The binder covered a patch of β-strands and adjoining loops on a DUF4926 domain-containing protein from Methylobacterium. This surface mixed nonpolar side chains with several glutamates, an arginine and exposed backbone groups. The binder, an 85-residue miniprotein, met it mainly with its first two helices.

Target sequence: MVVVRAFTQIPSRPPEQYERVELLRAAETRRGKTVPGGSRGTVVEILGDHEAFMVEFQQPFAALVTVDASNLRHVRE

Starting binder sequence: NELLRRLARYKEAISQIKDERFAQRIFRSSLRNLKRRARKLPNRRLRRRLVRKISDIEREFSRKPLSKKEMISRFEDLIRIAEQQ

Modelled complex:
């Protein structure tokens, strides 16, 4: 029997509008530029029942990308 | 204008989603959200025209799924209506 360790991945509630999030994996803009994993941005639109989000990044460059919920984590401060 | 900003964001979001079935699910929920918001608009002519158009799109979509290009076109139609106000 394989024991799966899940303690480091505590499910968080889905992010809400204007909350801060972090990309888990890189996302591409329509123009082909890449926002790398680890980039932090702000949710500007919630899509579906929190299935996807539009996220605005300022670093490494200004970008607005649509990101699947599984590719985000909530940033707590 | 919040309505126009939201329409532009929904259009952009659909264009960015690669999986067409996922885009279709997002489109359906976006129409539902837009219809709810349109019903609260103070401008009666805009409200009636938008609610009617959104309902027409919902009926069209229920009969058969729209492609991404068609979904984007429907958002463009809604934007044109919203811009006329």
């Amino acid at each position: 029997m394989v024991v799966v360790r899940a303690f480091t991945q505590i499910p968080s509630r889905p992010p809400e509008q204007y909350e801060r999030v972090e990309l888990l994996r890189a996302a591409e803009t329509r123009r082909g530029k890449t926002v790398p994993g680890g980039s932090r941005g702000t949710v500007v639109e919630i899509l579906g029942d929190h299935e996807a989000f539009m996220v605005e990044f300022q670093q490494p460059f200004a970008a607005l990308v649509t990101v699947d919920a599984s590719n985000l984590r909530h940033v707590r401060e | 204008n919040e309505l126009l900003r939201r329409l532009a964001r929904y259009k952009e979001a659909i264009s960015q989603i690669k999986d067409e079935r996922f885009a279709q699910r997002i489109f359906r929920s976006s129409l539902r959200n837009l219809k709810r918001r349109a019903r609260k608009l103070p401008n009666r002519r805009l409200r009636r025209r938008l609610v009617r158009k959104i309902s027409d799109i919902e009926r069209e979509f229920s009969r058969k799924p729209l492609s991404k290009k068609e979904m984007i076109s429907r958002f463009e139609d809604l934007i044109r209506i919203a811009e006329q106000q």

All structures and outcomes here were computed rather than measured, with each effect judged by comparing predicted interfaces. Every swap was made in the binder, on the running best at the time.

## Variant 1: I17V

Binder Ile17, in the loop after the first helix, rested against target Thr66. Shortening it to valine was predicted to be damaging. The variant had no reliably modelled complex, so its contacts could not be read. Valine is one carbon smaller and may have fallen short of the threonine.

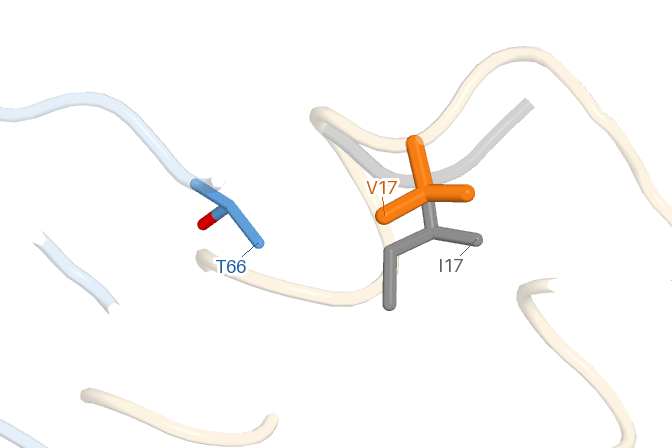
I17V beside target Thr66, with the old side chain in gray, the new one in orange and target residues in blue. Throughout, dashed lines are the polar contacts of just the one model drawn; the text follows the consensus of the predictions, so the two can differ.

## Variant 2: A13K

Ala13, on the binder's first helix, lay against target Leu47, Met54 and Thr66. Lysine here brought a large predicted loss, with no dependable placement of the binder. A long, charged side chain probably could not fit where a methyl group had nestled among largely nonpolar neighbors.

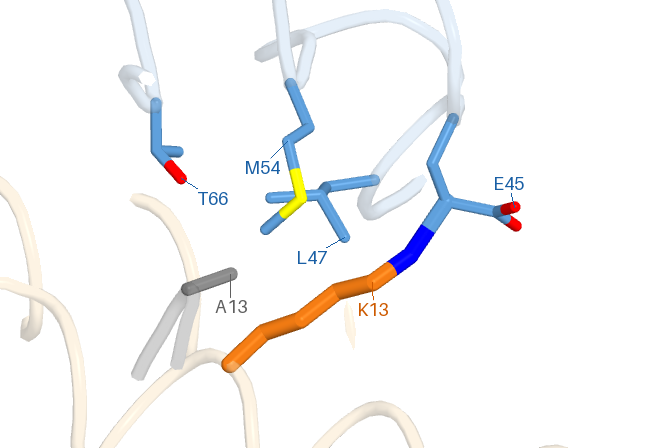
A13K with target Glu45, Leu47, Met54 and Thr66.

## Variant 3: A13P

The same alanine, touching target Leu47, Met54 and Thr66, became proline. This variant scored far below the running best, and its docking was uncertain. Proline lacks the amide hydrogen needed for helical hydrogen bonding, so it may have distorted the helix where it came close to the target.

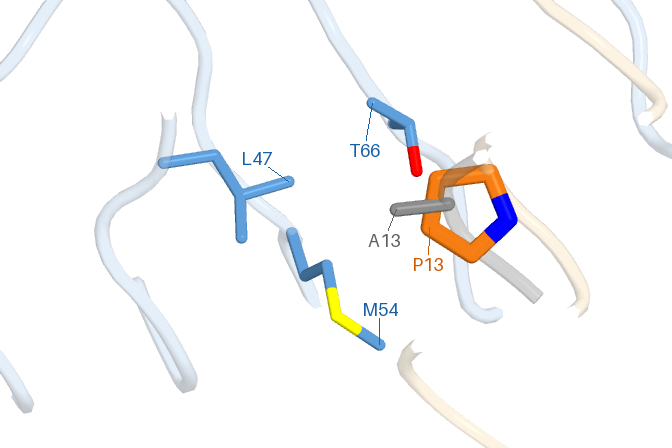
A13P with target Leu47, Met54 and Thr66.

## Variant 4: R9K

Binder Arg9, in the first helix, formed a salt bridge with target Glu45, hydrogen-bonded to the Val44 backbone and lay against both residues and Met54. The swap to lysine was predicted to be severely damaging and left no trustworthy complex. Positive charge alone was evidently insufficient. Arginine's longer reach and broad guanidinium group probably let it serve several partners at once.

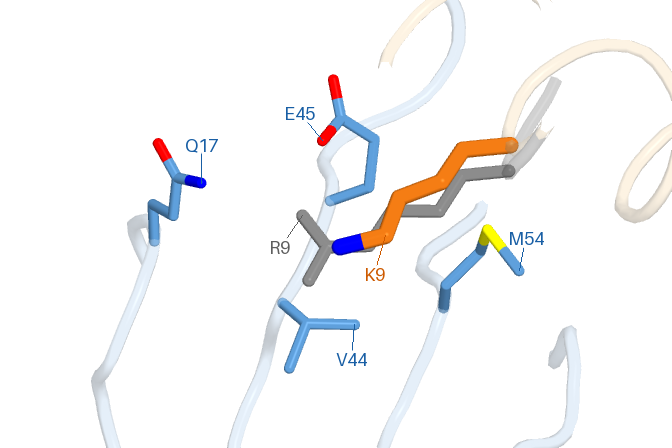
R9K with target Gln17, Val44, Glu45 and Met54.

## Variant 5: F22I

Phe22, on the binder's second helix, covered target Glu51 and Ala52. With isoleucine, the design scored far below the running best and could not be placed with confidence. The branched side chain was still hydrophobic, but may have been a poor substitute for the reach and flat face of the ring.

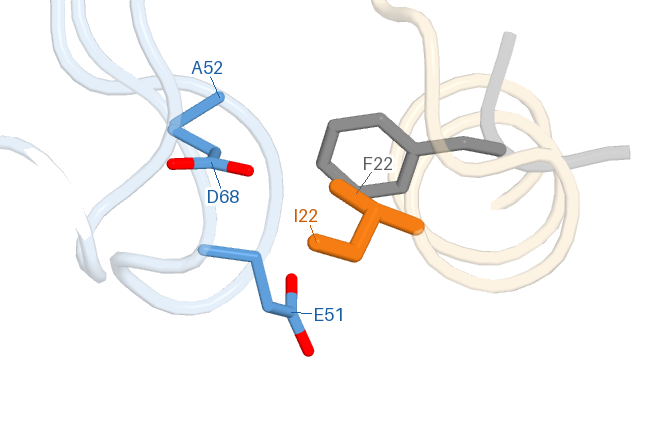
F22I with target Glu51, Ala52 and Asp68.

## Variant 6: Y10K

Binder Tyr10, in the first helix, leaned on target Glu45 and Leu47. Replacing it with lysine gave a predicted loss. The lysine made a salt bridge with Glu45 but left Leu47, suggesting that an exposed charge pair was worth less than the ring's coverage of both residues.

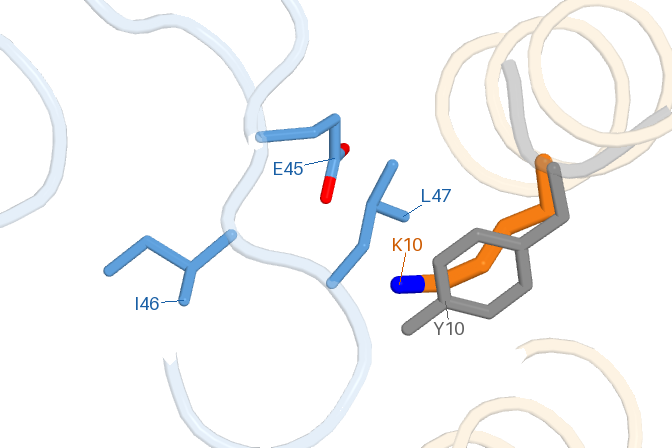
Y10K with target Glu45, Ile46 and Leu47.

## Variant 7: E12Y

Glu12, in the binder's first helix, formed a salt bridge with target Arg30 and pressed against that residue and Met54. Tyrosine was predicted to be damaging. Its ring touched both residues and also reached target Leu64, but the salt bridge was gone. The extra packing apparently did not repay the loss of charge pairing.

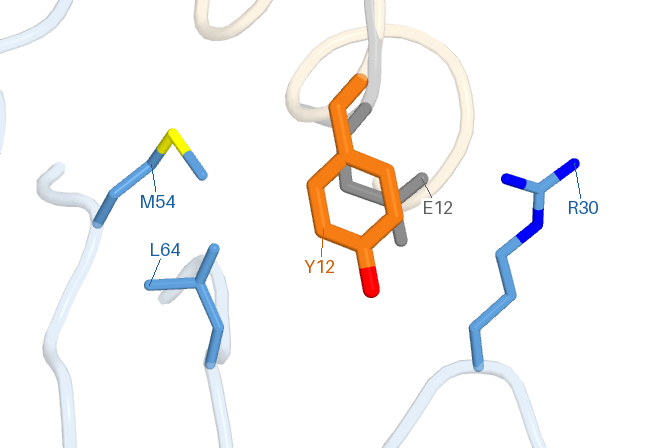
E12Y with target Arg30, Met54 and Leu64.

## Variant 8: R25M

On the second helix, binder Arg25 lay along target Glu51 and formed a salt bridge with it. The methionine variant scored below the running best. It kept the packing without the charge pair, which likely explained the decline, although a hydrogen bond from binder Ser15 to target Arg30 also disappeared.

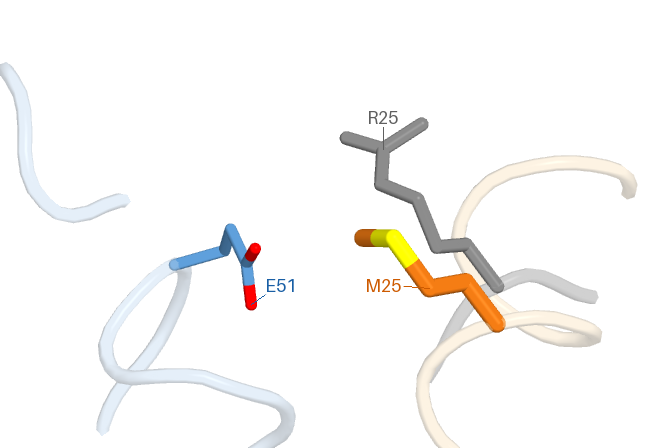
R25M with target Glu51.

## Variant 9: Y10I

Binder Tyr10, spanning target Glu45 and Leu47, was swapped for isoleucine. The result was a predicted loss. Isoleucine touched only Leu47, and binder Ser29 lost its hydrogen bond to the target Gly48 backbone. Like lysine, it appeared to do only part of the tyrosine's job.

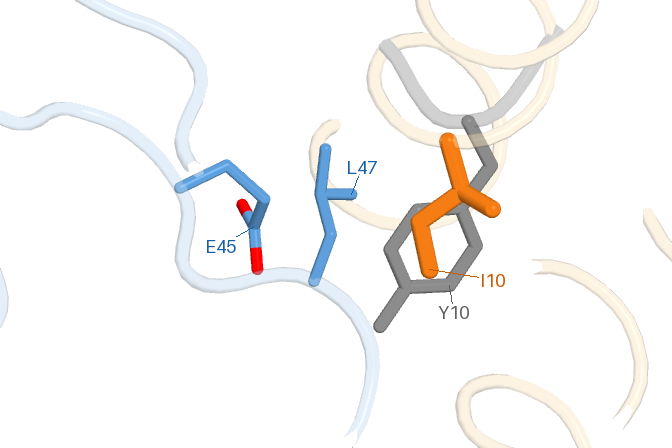
Y10I with target Glu45 and Leu47.

## Variant 10: A13H

Histidine replaced binder Ala13 in its niche among target Leu47, Met54 and Thr66. The predicted loss was large, and no convincing complex emerged. Together with the lysine and proline results, this suggested that the site needed a very small residue compatible with a regular helix.

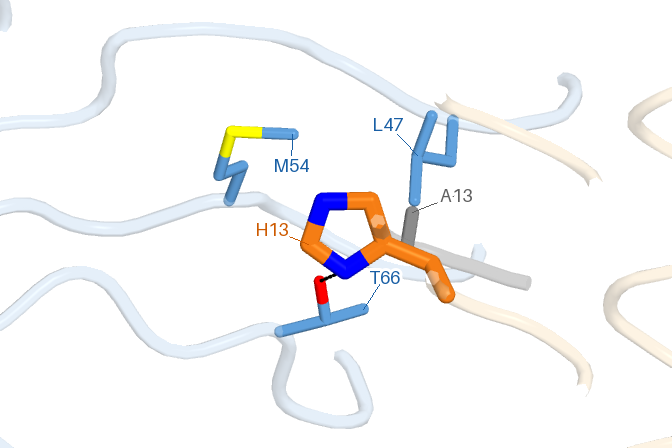
A13H with target Leu47, Met54 and Thr66.

## Variant 11: R6K/S30N

Binder Arg6, in the first helix, touched target Glu45 and formed a salt bridge with it, while binder Ser30, in the second, had no stable target contact. The pair of swaps was predicted to be advantageous and became the running best.

Lys6 kept the salt bridge with less packing, and Asn30 hydrogen-bonded to the target Gly48 backbone. Binder Ser29 gave up its own bond to that backbone, and binder Ala13 lost contact with target Met54 and Thr66. Asparagine may have offered Gly48 a better-placed partner, but this variant alone could not divide the credit between the swaps.

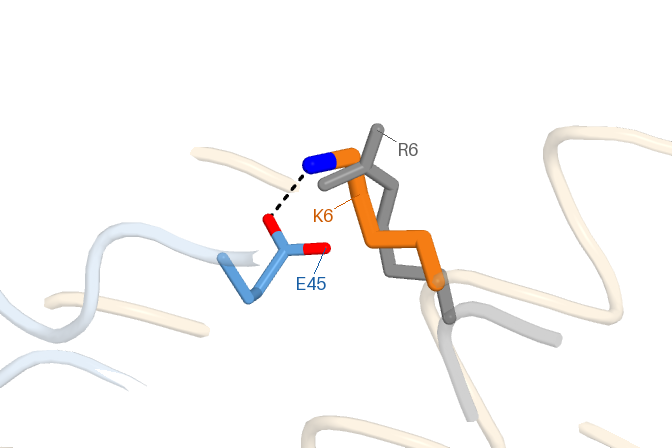
R6K with target Glu45.

## Variant 12: Y10K

In the design now carrying R6K/S30N, binder Tyr10 still rested on target Glu45 and Leu47, and lysine again took its place. The variant scored far below the running best, with no reliable binding arrangement. The lost ring was again the likely cause, though there were no contacts to explain the steeper drop in this background.

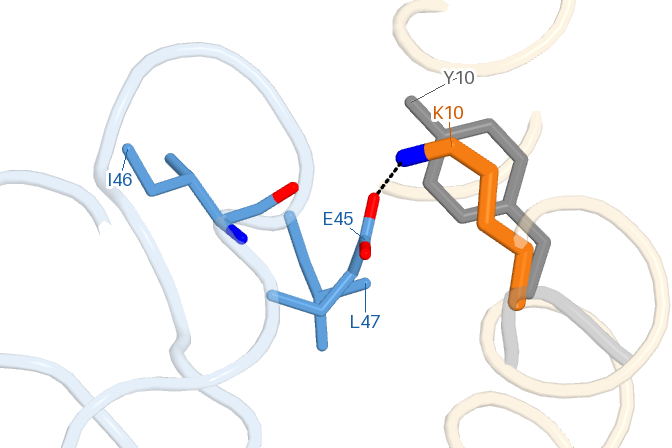
Y10K with target Glu45, Ile46 and Leu47.

## Variant 13: S15A

Binder Ser15, late in the first helix, by now only grazed target Arg30. Alanine produced a predicted gain and was carried forward. It packed against Arg30, and binder Ile26 picked up a contact with target Glu51. With the hydroxyl doing little, a residue that favors helices and can rest against arginine's carbon chain probably suited the position better.

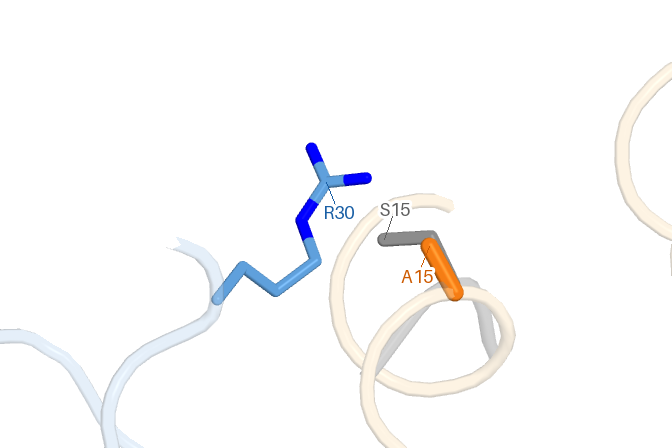
S15A with target Arg30.

## Variant 14: R9Q

Binder Arg9 still held the target Val44 backbone and Glu45 while touching Met54. Glutamine was predicted to be highly damaging. It packed against Glu45 and Met54 but made neither the backbone hydrogen bond nor the salt bridge. Binder Arg5 took over both, and binder Ala13 regained target Met54, without rescuing the design. Those polar bonds seemed most useful when made by an arginine at position 9.

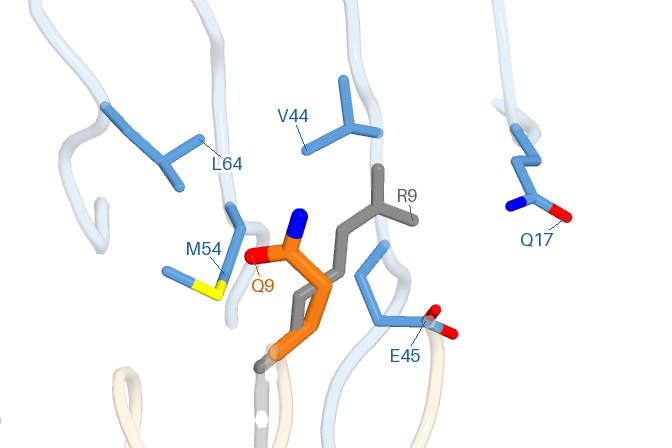
R9Q with target Gln17, Val44, Glu45, Met54 and Leu64.

## Variant 15: Y10N

Asparagine replaced the binder's Tyr10 ring over target Glu45 and Leu47. This scored below the running best. The short polar side chain only brushed Leu47. Binder Arg9 and Asn30 also lost their hydrogen bonds to the target backbone, and binder Ile26 left target Glu51, so the tyrosine may have helped seat both helices.

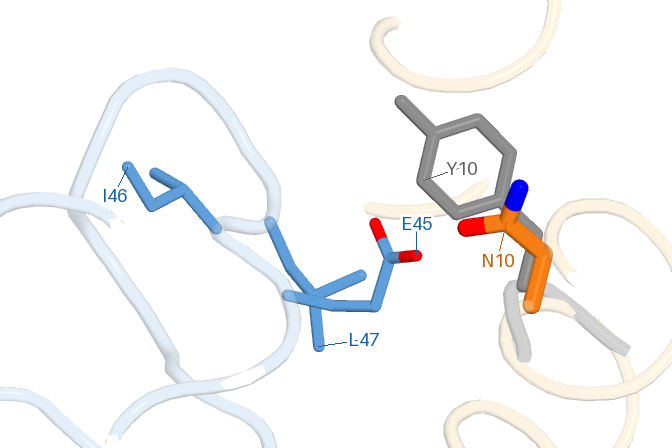
Y10N with target Glu45, Ile46 and Leu47.

## Variant 16: K6R

Binder Lys6, paired with target Glu45, was changed back to arginine. The swap was predicted to be tolerated, with essentially no change, and the running best kept lysine. Arginine made the same salt bridge, so either basic residue seemed to serve. This pointed to S30N as the likelier source of the gain in variant 11.

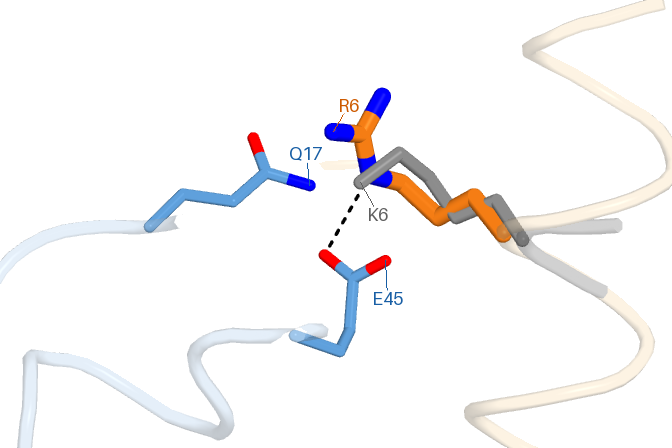
K6R with target Gln17 and Glu45.

## Variant 17: S29G

Binder Ser29, in the second helix, sat against target Gly48 but no longer hydrogen-bonded to it. The glycine variant scored above the running best and replaced it. Gly29 made only a faint contact with Gly48, so the contacts did not explain the gain. Removing the side chain may have eased crowding against the target loop.

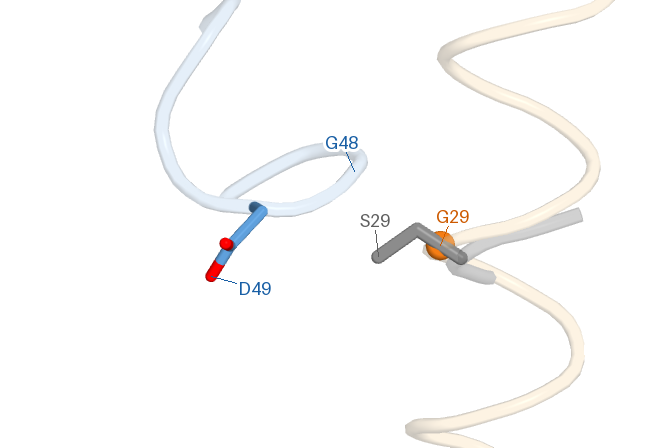
S29G with target Gly48 and Asp49.

## Variant 18: R9M/E12I

Binder Arg9 engaged target Val44, Glu45 and Met54, while binder Glu12 paired with target Arg30 and touched Met54. Making both nonpolar led to a predicted loss. Met9 packed against target Glu45, Met54 and Leu64, and binder Ile12 and Ala13 both touched Met54. Both salt bridges and the Val44 backbone bond were gone. Hydrophobic contact apparently could not replace them, though the cost of each swap was not separable.

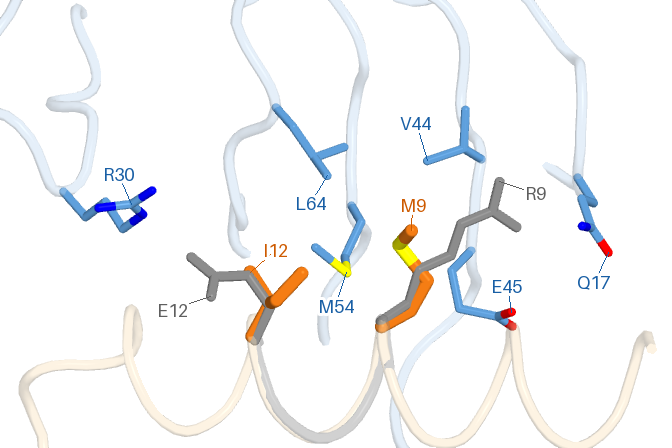
R9M/E12I with target Gln17, Arg30, Val44, Glu45, Met54 and Leu64.

## Variant 19: E12P/F22Y

Binder Glu12 bridged to target Arg30 and touched Met54, and binder Phe22 now covered target Glu51, Ala52 and Asp68. Together, proline and tyrosine were predicted to be severely damaging.

Pro12 made only marginal contact with Arg30 and Met54. Tyr22 left Ala52 but kept its other packing and hydrogen-bonded to Asp68 and the Glu51 backbone. Binder Gln16 traded a backbone hydrogen bond with target Leu64 for one with target Glu28. A proline that removed a salt bridge and strained the helix was a plausible cause, but neither swap was tested alone.

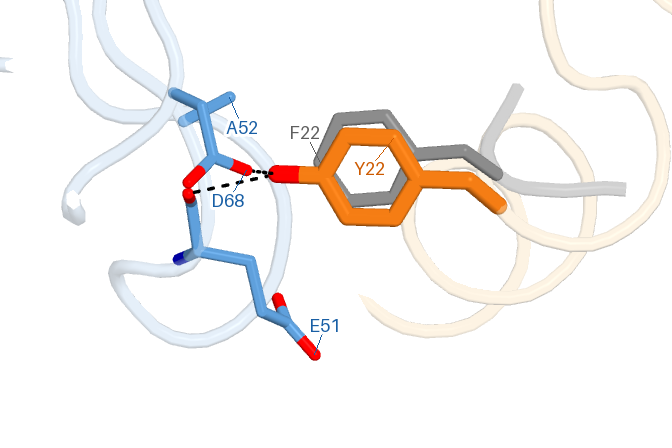
F22Y with target Glu51, Ala52 and Asp68.

## What the predictions favor on this target

The best design overall was variant 17, carrying R6K/S15A/S29G/S30N. It scored far above the starting design, and its interface was predicted with confidence.

Final binder sequence: NELLRKLARYKEAIAQIKDERFAQRIFRGNLRNLKRRARKLPNRRLRRRLVRKISDIEREFSRKPLSKKEMISRFEDLIRIAEQQ

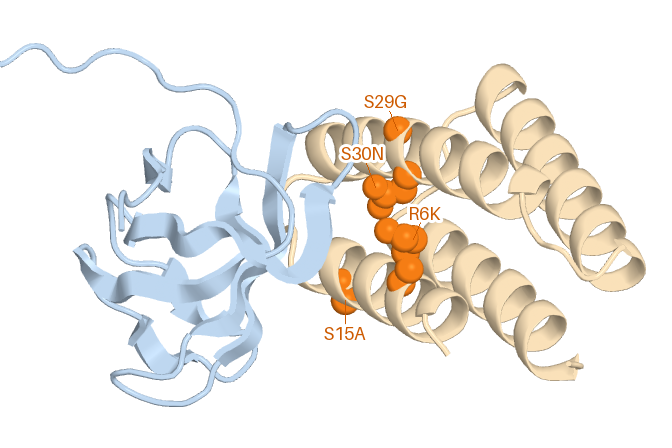
The final complex, with the target in pale blue, the binder in pale orange and the side chains that differ from the start as orange spheres.

Along the first helix, the predictions favored a close fit over target Leu47, Met54 and Thr66, flanked by charge pairs. Binder position 13 needed the small size of alanine, and position 10 the broad tyrosine ring across target Glu45 and Leu47. Position 9 called specifically for arginine, reaching Glu45 and the Val44 backbone, whereas lysine or arginine served at position 6. Glutamate at 12 and alanine at 15 suited target Arg30. Just past the helix, isoleucine at 17 was preferred to valine against target Thr66. Binder Gln16, never swapped, hydrogen-bonded to target Thr66 and the Leu64 backbone.

On the second helix, the predictions favored phenylalanine at 22 and arginine at 25 near target Glu51, with the untested binder Ile26 lying on target Leu47 and Glu51. Beside target Gly48, they favored glycine at 29 and probably asparagine at 30. Binder Asn30 and the unchanged Asn33 both hydrogen-bonded to that glycine's backbone in the final model.

The changes to avoid, by these predictions, were bulk at position 13, proline in the first helix's contact face, nonaromatic residues at 10 or 22, and uncharged replacements for the salt bridges at 9, 12 and 25, even where they added packing.